The target is a Fur family ferric uptake transcriptional regulator.

Target sequence: MTNATSATRGGRRGGLPTRATAPSTQQRAAAPSRSTRQGAAVEGALRAQDGFRSAQEIYTALRSAGQNVGLSTVYRHLQAFAEQGLADVIHTAEGETAYRLCDLSADRKHHHHLVCRDCGRAEEIEARAIERWSKQVATTHGYAEVDHTVEIFGVCPDCAA

Starting minibinder: NAAERSLEEFIAMLRARGLSDATLEILRELFRELRRLQEAGGSRKEIFRVMRRIIRILRENGLSDDEASDRVDRYWEAVEAAQ

Co-folded model of the target and the binder:
């Protein structure tokens, strides 16, 4: 006769006080909704990713985690994150939009990325020549308040190995 | 099929709310375009473009973003379940 035994993981007792929460969270004036809970789920799924992910990839991740968030709802929340500056956005050569949460200490000057198309890893790059060229083009054509983004797609060293 | 029955029930509700026949026919065409893209494995770009247009029309006609997204998602999932 074989006996099955359960193992329980031991815990360390800590007496340290919990960290005080800064009053940085803003309550919205709008009525509470399912959208707020679903937005938190989408944010959590995106935060768990390393690199840029499409709305479809986030939708699949949520379903795999047992969370029932519809595809258009995922897309709408990702779009809202991008509009609020909470997520970086790239457009792949195939025209698909992919998202990554911004660093909370982020400088909103992250307009240029080198992106691995296999794993979604992204690195900010310096593109001063492109910045100069863009300003020159804008001046030549009389445009004001110009903006641009540059994404360079390839395969990172880890995925190429 | 359950997805088309559900759509016609929704269209009937919108008509009762006073949406014009022209707007309702545009909505029918968009939902059926969405179905065709889903069944054919159409591009994500086209799928989301159609979803955005449906949501915009519903919003302009009195639905919240949440209500509009929920309706599109229910139709998508009904088509998915029928496959």
């Amino acid at each position: 006769m074989t006996n099955a035994t359960s193992a329980t993981r031991g815990g360390r007792r800590g007496g340290l006080p919990t960290r005080a929460t800064a009053p940085s969270t803003q309550q919205r004036a709008a009525a509470p909704s399912r959208s707020t809970r679903q937005g938190a789920a989408v944010e959590g799924a995106l935060r768990a990713q390393d690199g840029f992910r499409s709305a479809q990839e986030i939708y699949t991740a949520l379903r795999s985690a047992g969370q029932n968030v519809g595809l258009s709802t995922v897309y709408r929340h990702l779009q809202a994150f991008a509009e609020q500056g909470l997520a970086d956005v790239i457009h792949t050569a195939e025209g698909e939009t992919a998202y990554r949460l911004c660093d909370l200490s982020a400088d909103r000057k992250h307009h240029h990325h080198l992106v691995c198309r296999d794993c979604g890893r992204a690195e900010e790059i310096e593109a001063r020549a492109i910045e100069r060229w863009s300003k020159q083009v804008a001046t030549t054509h009389g445009y004001a308040e110009v903006d641009h983004t540059v994404e360079i797609f390839g395969v990172c060293p880890d995925c190429a190995a | 099929n359950a997805a088309e029955r559900s759509l016609e029930e929704f269209i009937a509700m919108l008509r009762a709310r006073g949406l014009s026949d022209a707007t309702l026919e545009i909505l029918r065409e968009l939902f059926r375009e969405l179905r065709r893209l889903q069944e054919a494995g159409g591009s994500r770009k086209e799928i989301f473009r159609v979803m955005r247009r449906i949501i915009r029309i519903l919003r302009e006609n009195g639905l919240s973003d949440d209500e509009a997204s929920d309706r599109v998602d229910r139709y998508w999932e009904a088509v998915e379940a029928a496959q």

Nothing here has been measured in the lab: the structures are computed, and each effect is judged from a prediction of the interface.

Trial 1 makes D66W+S69T+D73L+W76N in the binder's fourth helix. D66 forms a salt bridge with target R76, S69 hydrogen-bonds to target S72 and R76, and W76 rests against target L71. D73 lies against target G70 and hydrogen-bonds to the backbone of L71, S72 and T73 and to the latter two side chains. Predicted binding is greatly reduced, and the variant cannot be placed reliably. Target L71 begins a helix, whose exposed backbone NH groups suit an aspartate but cannot bond to leucine. That loss is one plausible cause among several. The starting design remains the incumbent, the best so far.

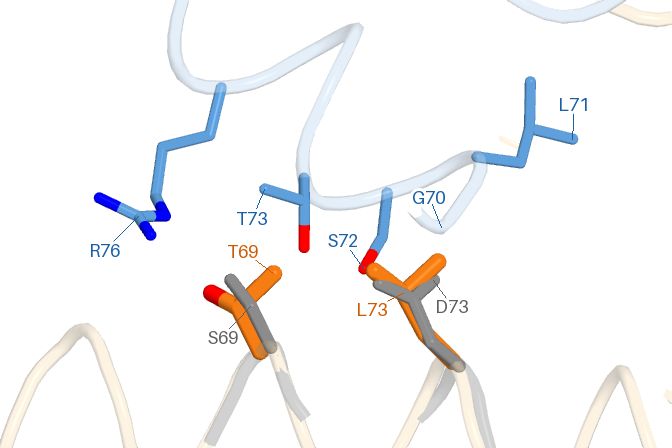
D73L and S69T laid onto the earlier pose near target G70 to T73 and R76, with old side chains gray, new ones orange and target residues blue. Here and below, any dashes link polar atoms that lie close in one sampled model; a bond that most other predictions lack is treated as absent in the text.

Trial 2 is D65A+V72I+W76Y. Binder D65 lies against target R76, V72 grazes target S72, and W76 covers target L71. Predicted affinity increases. A65 and Y76 keep the same partners, while I72 now sits firmly against target S72. Its extra carbon may fill a small gap, though no single mutation can be credited. All three pass into the new incumbent.

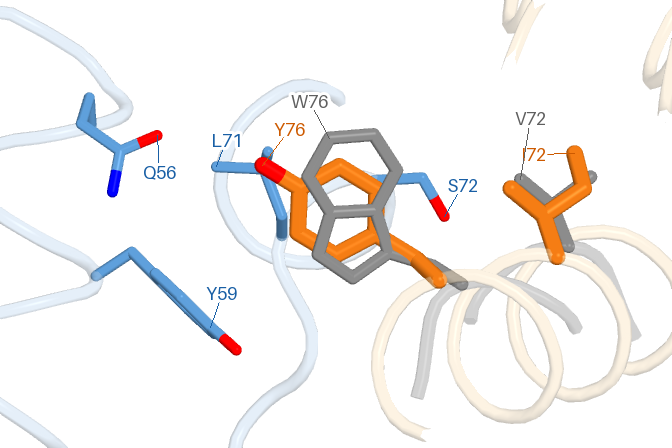
W76Y and V72I with target Q56, Y59, L71 and S72.

Trial 3 introduces M51D+I55M+I72V+D73V. In the binder's third helix, M51 contacts target L71 and S72, and I55 meets target R76. Binder I72 adjoins target S72, and D73 caps the target helix. The variant ranks far lower, with no dependable binding geometry. It probably suffers from placing a charge beside a leucine while removing the carboxylate from a polar site.

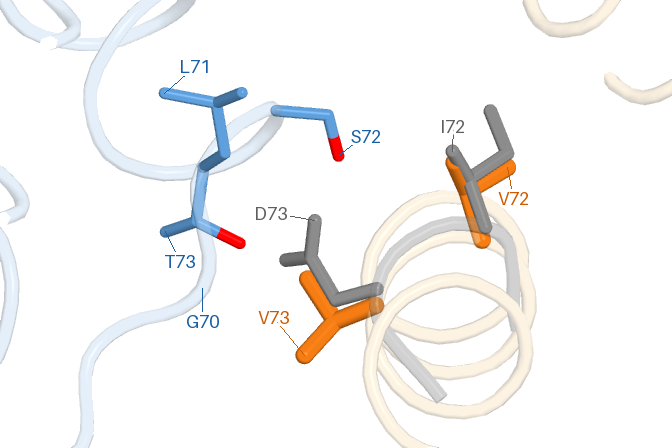
D73V and I72V laid onto the earlier pose beside target G70 to T73.

Trial 4 combines K45E+L58A+L63V+D70E. Binder K45 only brushes target G95, and the other three have no persistent partner in the incumbent. Predicted binding is improved. E45 lies against target E96 and hydrogen-bonds to the backbone of T97, while A58, V63 and E70 make no lasting contact. The new link to a target strand may help, but so may adjustments within the binder. All four mutations are carried forward.

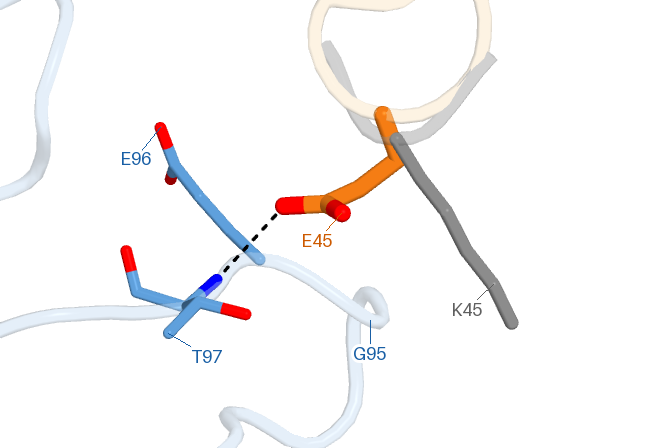
K45E beside target G95, E96 and T97.

Trial 5 tests E45Y+D66P+D73E+E80N. Binder E45 holds the target's T97 backbone, D66 bonds to target S35 and R76, D73 caps the helix, and E80 pairs with target R63. These changes are predicted to impair binding severely, and no trustworthy complex emerges. Two salt bridges lose their acids, and proline may distort the binder's fourth helix, so the blame cannot be narrowed.

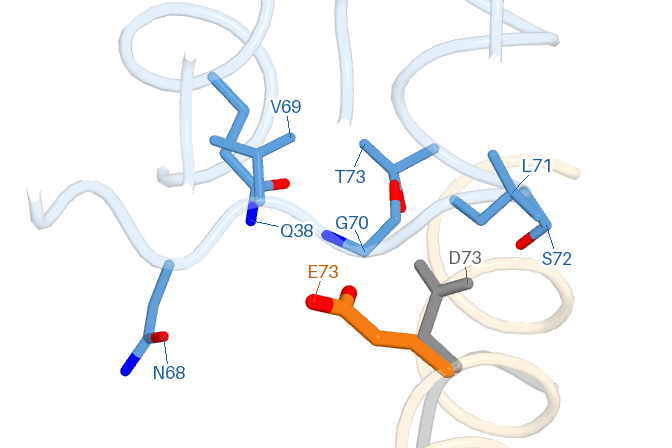
D73E laid onto the earlier pose among target Q38 and N68 to T73.

In trial 6, E45K+I55Q+D66T+E77L, binder E45 and D66 start with those same partners. I55 skims target R76, and E77 skims target Y59 and G70. The design is predicted to bind much worse. K45 has no steady partner, T66 only grazes target R34, S35 and R76, and L77 stays marginal. Q55 gains a hydrogen bond to target S72, but binder S69 and D73 each lose one to that serine. Removing acids and disturbing the bonds around the serine could both contribute.

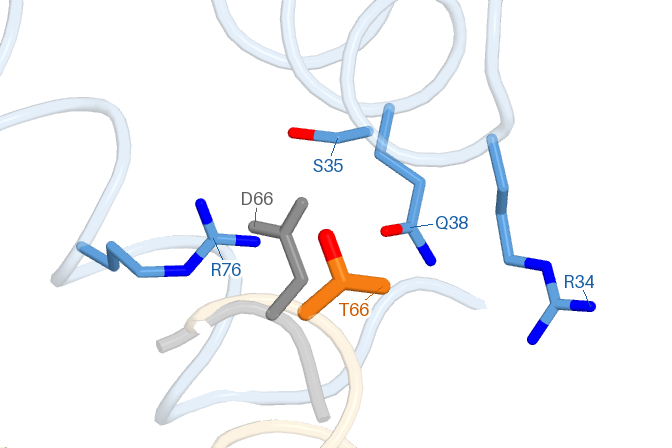
D66T with target R34, S35, Q38 and R76.

Trial 7 makes E45N+S69Q+D73L, replacing the binder residues that bond to the target's T97 backbone, to S72 and R76, and to the start of the L71 helix, respectively. Predicted binding is essentially unchanged, but the binder docks differently. N45 hydrogen-bonds to target R53, Q69 to target Q56 and E96, and L73 leans on target Q56 and Y59. These contacts apparently compensate, so the result does not show that leucine suits the aspartate's original site. The incumbent stays.

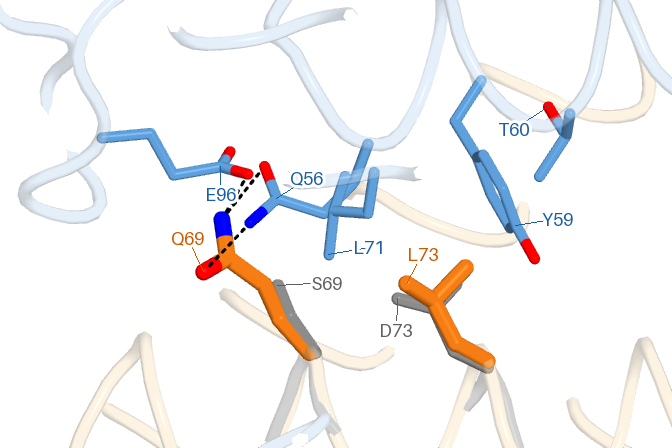
D73L and S69Q, with the old binder laid onto the new pose, near target Q56, Y59, T60, L71 and E96.

Trial 8 is E45D+M51R+I55K. Binder E45 reaches target E96 and T97, M51 lies against target L71 and S72, and I55 lightly touches target R76. Predicted affinity decreases sharply, and the placement becomes uncertain. Arginine is probably a poor partner for the leucine, lysine may be repelled by target R76, and the shorter aspartate may fall short of the strand.

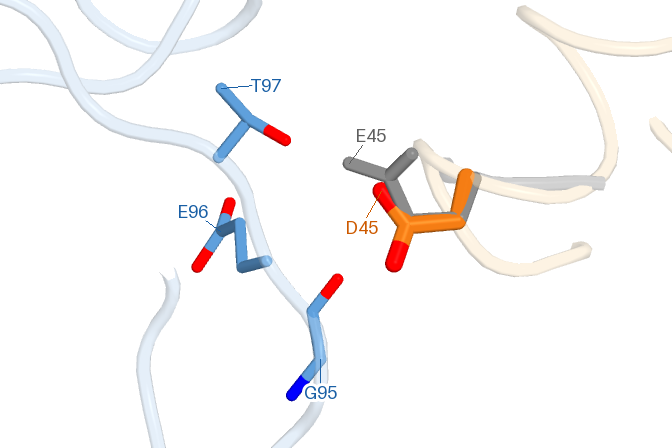
E45D laid onto the earlier pose beside target G95, E96 and T97.

Trial 9 pairs D73E+E77L. Binder D73 caps the target helix, whereas E77 has only glancing contact with target Y59 and G70. The pair ranks far below the incumbent and yields no reliable complex. Glutamate keeps the charge but adds a methylene, which could push the carboxylate out of register with the backbone. A contribution from E77L cannot be excluded.

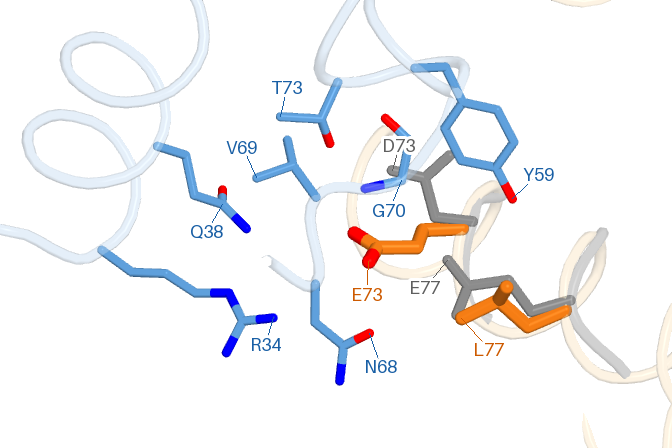
D73E and E77L laid onto the earlier pose near target R34, Q38, Y59, N68, V69, G70 and T73.

Trial 10 brings S69Y+Y76L. Binder S69 bonds to target S72 through a backbone hydrogen bond and also to target R76, while binder Y76 covers target L71. Predicted binding is strongly reduced. Y69 keeps the backbone bond and presses against both partners, but no longer hydrogen-bonds to the arginine. L76 loses touch with the target, and binder A65 and D66 lose contacts with target R76 and S35, respectively. The likely picture is too much bulk at one position and too little reach at the other.

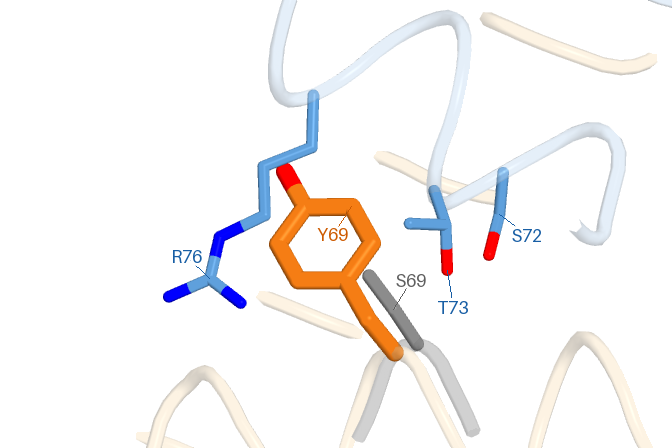
S69Y with target S72, T73 and R76.

Trial 11 introduces R17E+M51F. Binder R17, in the first helix, has no regular target contact, and M51 lies against target L71 and S72. This variant is predicted to bind better. F51 keeps both partners and adds target Y75, E17 remains without a partner, and binder E77 gains a salt bridge to target R63. A flat, nonpolar ring plausibly fits the leucine and tyrosine surface more fully, although the charge reversal may also matter. Both mutations join the incumbent.

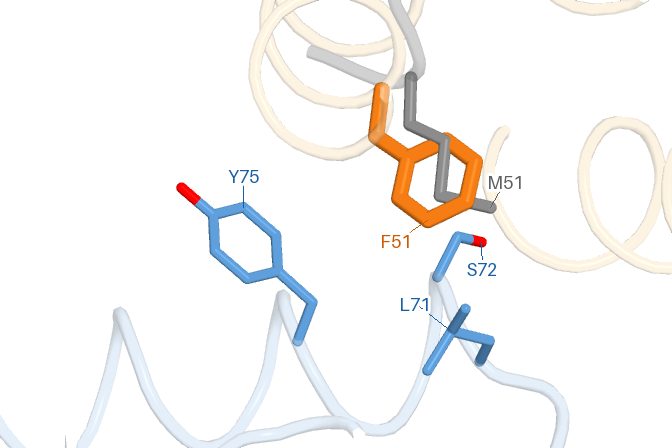
M51F with target L71, S72 and Y75.

Trial 12 makes R44Q+F51L+D66I+E70M. Binder R44 brushes target Q56 and E96, and F51 covers target L71, S72 and Y75. D66 pairs with target R76, and E70 now pairs with target R34. Predicted affinity falls steeply, and the binder adopts another orientation. Q44 meets target T60, L51 meets Q56 and Y59, I66 meets Q79, and M70 only skims S72 and R76. Without the ring and these salt bridges, the original arrangement presumably has too little to hold it.

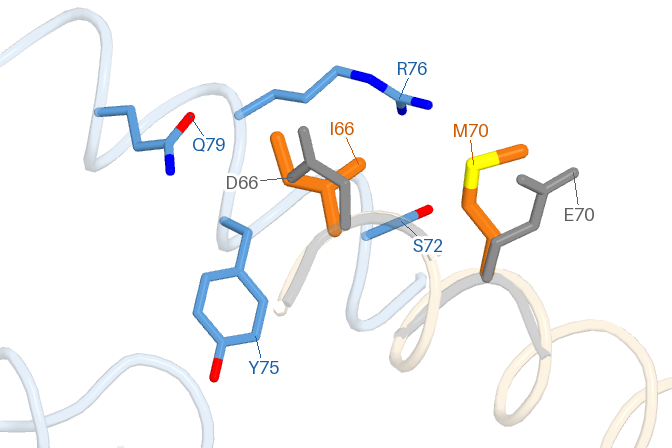
D66I and E70M, with the old binder laid onto the new pose, near target S72, Y75, R76 and Q79.

Trial 13 tests F51H+I55K+E67R+S69D. Binder F51 occupies the leucine and tyrosine patch, I55 and E67 graze target R76 and R34, respectively, and S69 sits among target S72, T73 and R76. The set is predicted to impair binding heavily, leaving no credible docked structure. New positive charges near target arginines and a more polar ring on the nonpolar patch are both reasonable suspects.

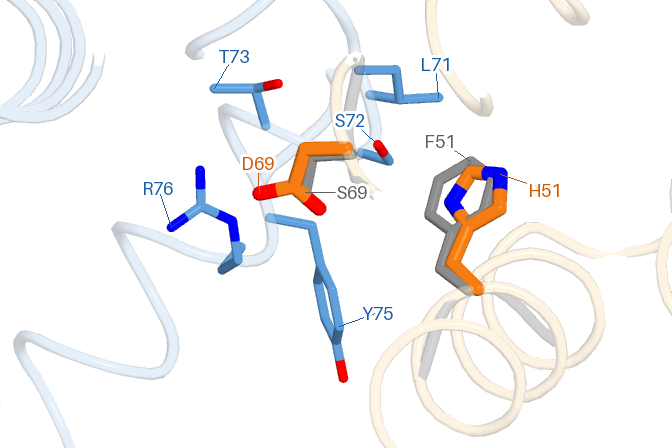
S69D and F51H laid onto the earlier pose near target L71, S72, T73, Y75 and R76.

Trial 14 is M13D+F48L. Binder M13 makes no sustained contact, while F48 spans target A55, L71 and Y75. The design ranks much lower. D13 has no partner either, and L48 retains only target Y75. Binder D66 also loses target S35, and binder Y76 loses target L71. Leucine seems too small to span the patch, though an effect of D13 on the binder's fold is not excluded by this trial.

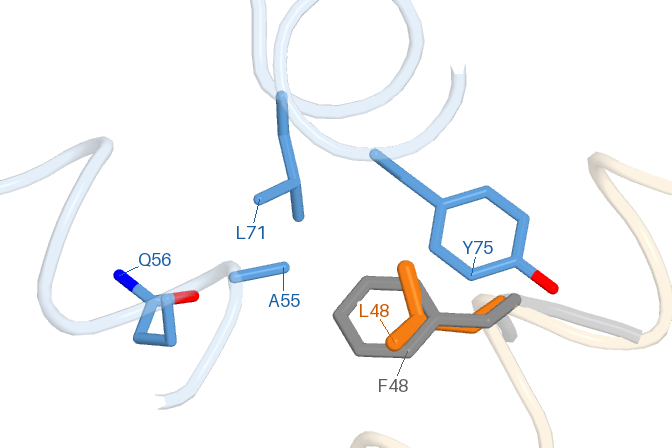
F48L with target A55, Q56, L71 and Y75.

Trial 15 combines F48V+F51P+S69T+D73H. The two binder phenylalanines share target L71 and Y75, while S69 and D73 hydrogen-bond around target S72. Predicted binding is drastically reduced, and the complex cannot be modelled with confidence. The nonpolar and polar anchors are altered together, and proline may also bend the binder's third helix.

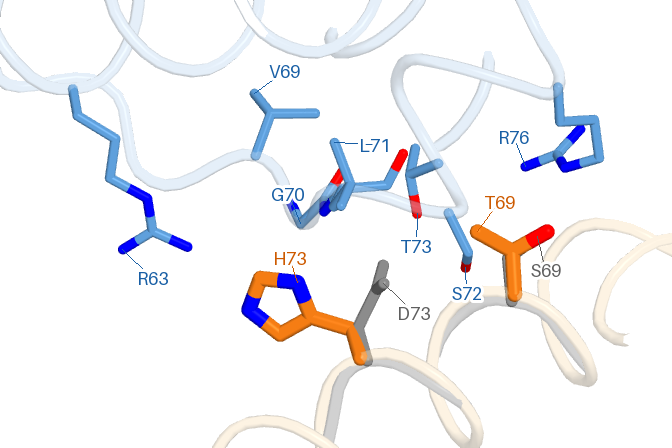
D73H and S69T laid onto the earlier pose near target R63, V69 to T73 and R76.

In trial 16, F51W+D66N+E70A+I72E, binder F51 starts on the nonpolar patch, D66 and E70 pair with target R76 and R34, and I72 adjoins target S72. The variant is predicted to bind far worse, and its position shifts. W51 and A70 have no stable contacts, and N66 hydrogen-bonds to target R76 in place of the salt bridge. Binder E72 and S69 make new bonds to target S72, but binder E45, F48 and R52 lose links to target T97, A55 and Y75, respectively. Tryptophan may be too large here, and the added hydrogen bonds evidently do not repay the losses.

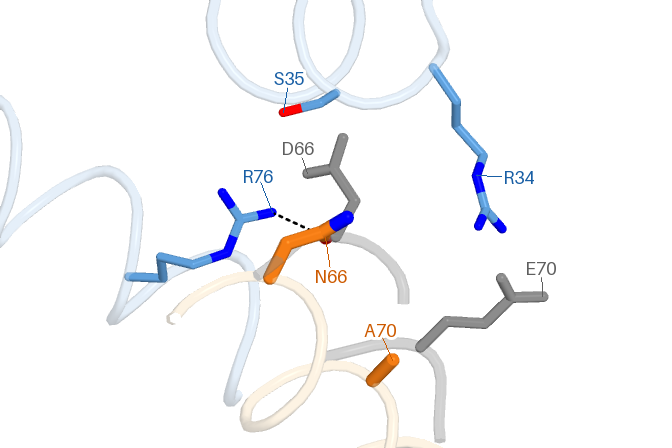
D66N and E70A with target R34, S35 and R76.

Trial 17 makes E45M+E67D+E70Q. Binder E45 bonds to the target's T97 backbone, E67 brushes target R34, and E70 forms a salt bridge with that arginine. Predicted affinity holds about level. M45 merely grazes target G95, D67 takes over the salt bridge, and Q70 lies against target R34 while hydrogen-bonding to target Q38. The arginine appears to accept an acid from either position, and the strand bond looks dispensable in this setting. The incumbent is retained.

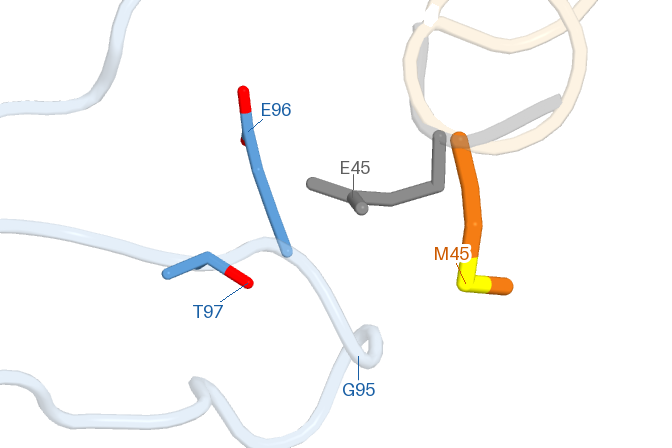
E45M beside target G95, E96 and T97.

Trial 18 pairs M13D+Q38H, in the binder's first and second helices, where neither residue has a steady target contact. Predicted binding is about the same, so the incumbent stands. Neither replacement gains a lasting partner. Because M13D is tolerated here, F48L becomes the likely cause of the large loss in trial 14.

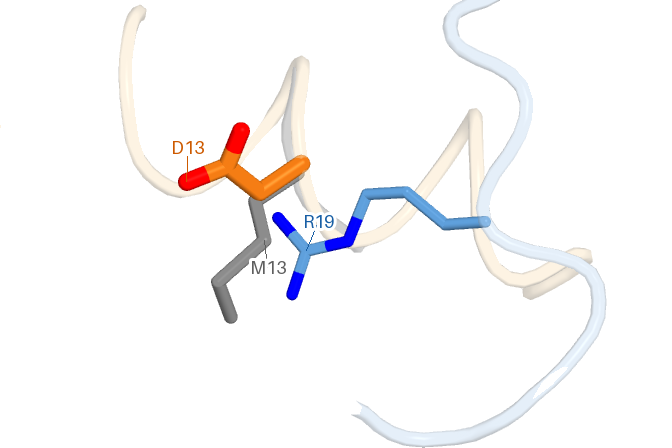
M13D, with the old binder laid onto the new pose, and target R19.

The best design overall is the one from trial 11, carrying R17E+K45E+M51F+L58A+L63V+D65A+D70E+V72I+W76Y. It ranks far above the starting design, and its interface is predicted with confidence.

Final sequence: NAAERSLEEFIAMLRAEGLSDATLEILRELFRELRRLQEAGGSREEIFRVFRRIIRIARENGVSADEASERIDRYYEAVEAAQ

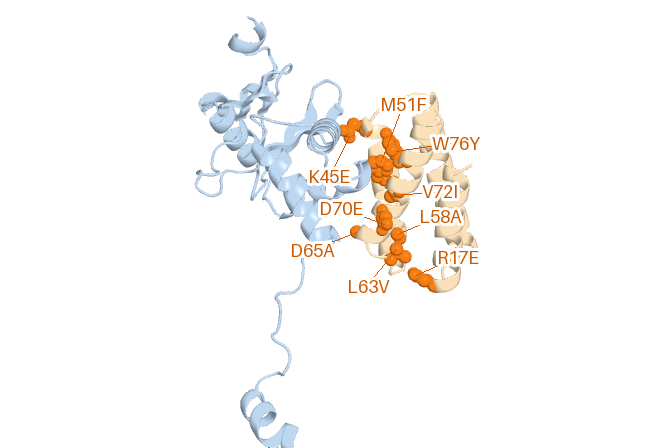
The whole final complex, with the target pale blue, the binder pale orange and side chains that differ from the start as orange spheres.

Against this target, the predictions favor aromatic side chains over the patch formed by target A55, L71 and Y75. Binder F48 has the clearest support, joined by phenylalanine at 51 and tyrosine at 76, with R52 hydrogen-bonding to target Y75. Beside this patch, they favor a short carboxylate, binder D73, at the start of the target's L71 helix, with a small serine at 69 and isoleucine at 72 around target S72. Acids suit the surrounding arginines: binder D66 for target R76, E70 or D67 for target R34, and E77 for target R63. Glutamate at binder position 45 adds a bond to the target strand but appears replaceable.

The predictions disfavor shrinking the rings at binder positions 48 and 76, putting a charged residue or tryptophan at 51, placing proline in the contact helices, removing the acid at 66, and adding positive charge near the target's arginines. Replacing binder D73, even with glutamate, accompanies a large predicted loss in every case but one, where the binder docks differently. Most of these warnings come from mutations made together, so they apply more firmly to the combinations than to any one residue.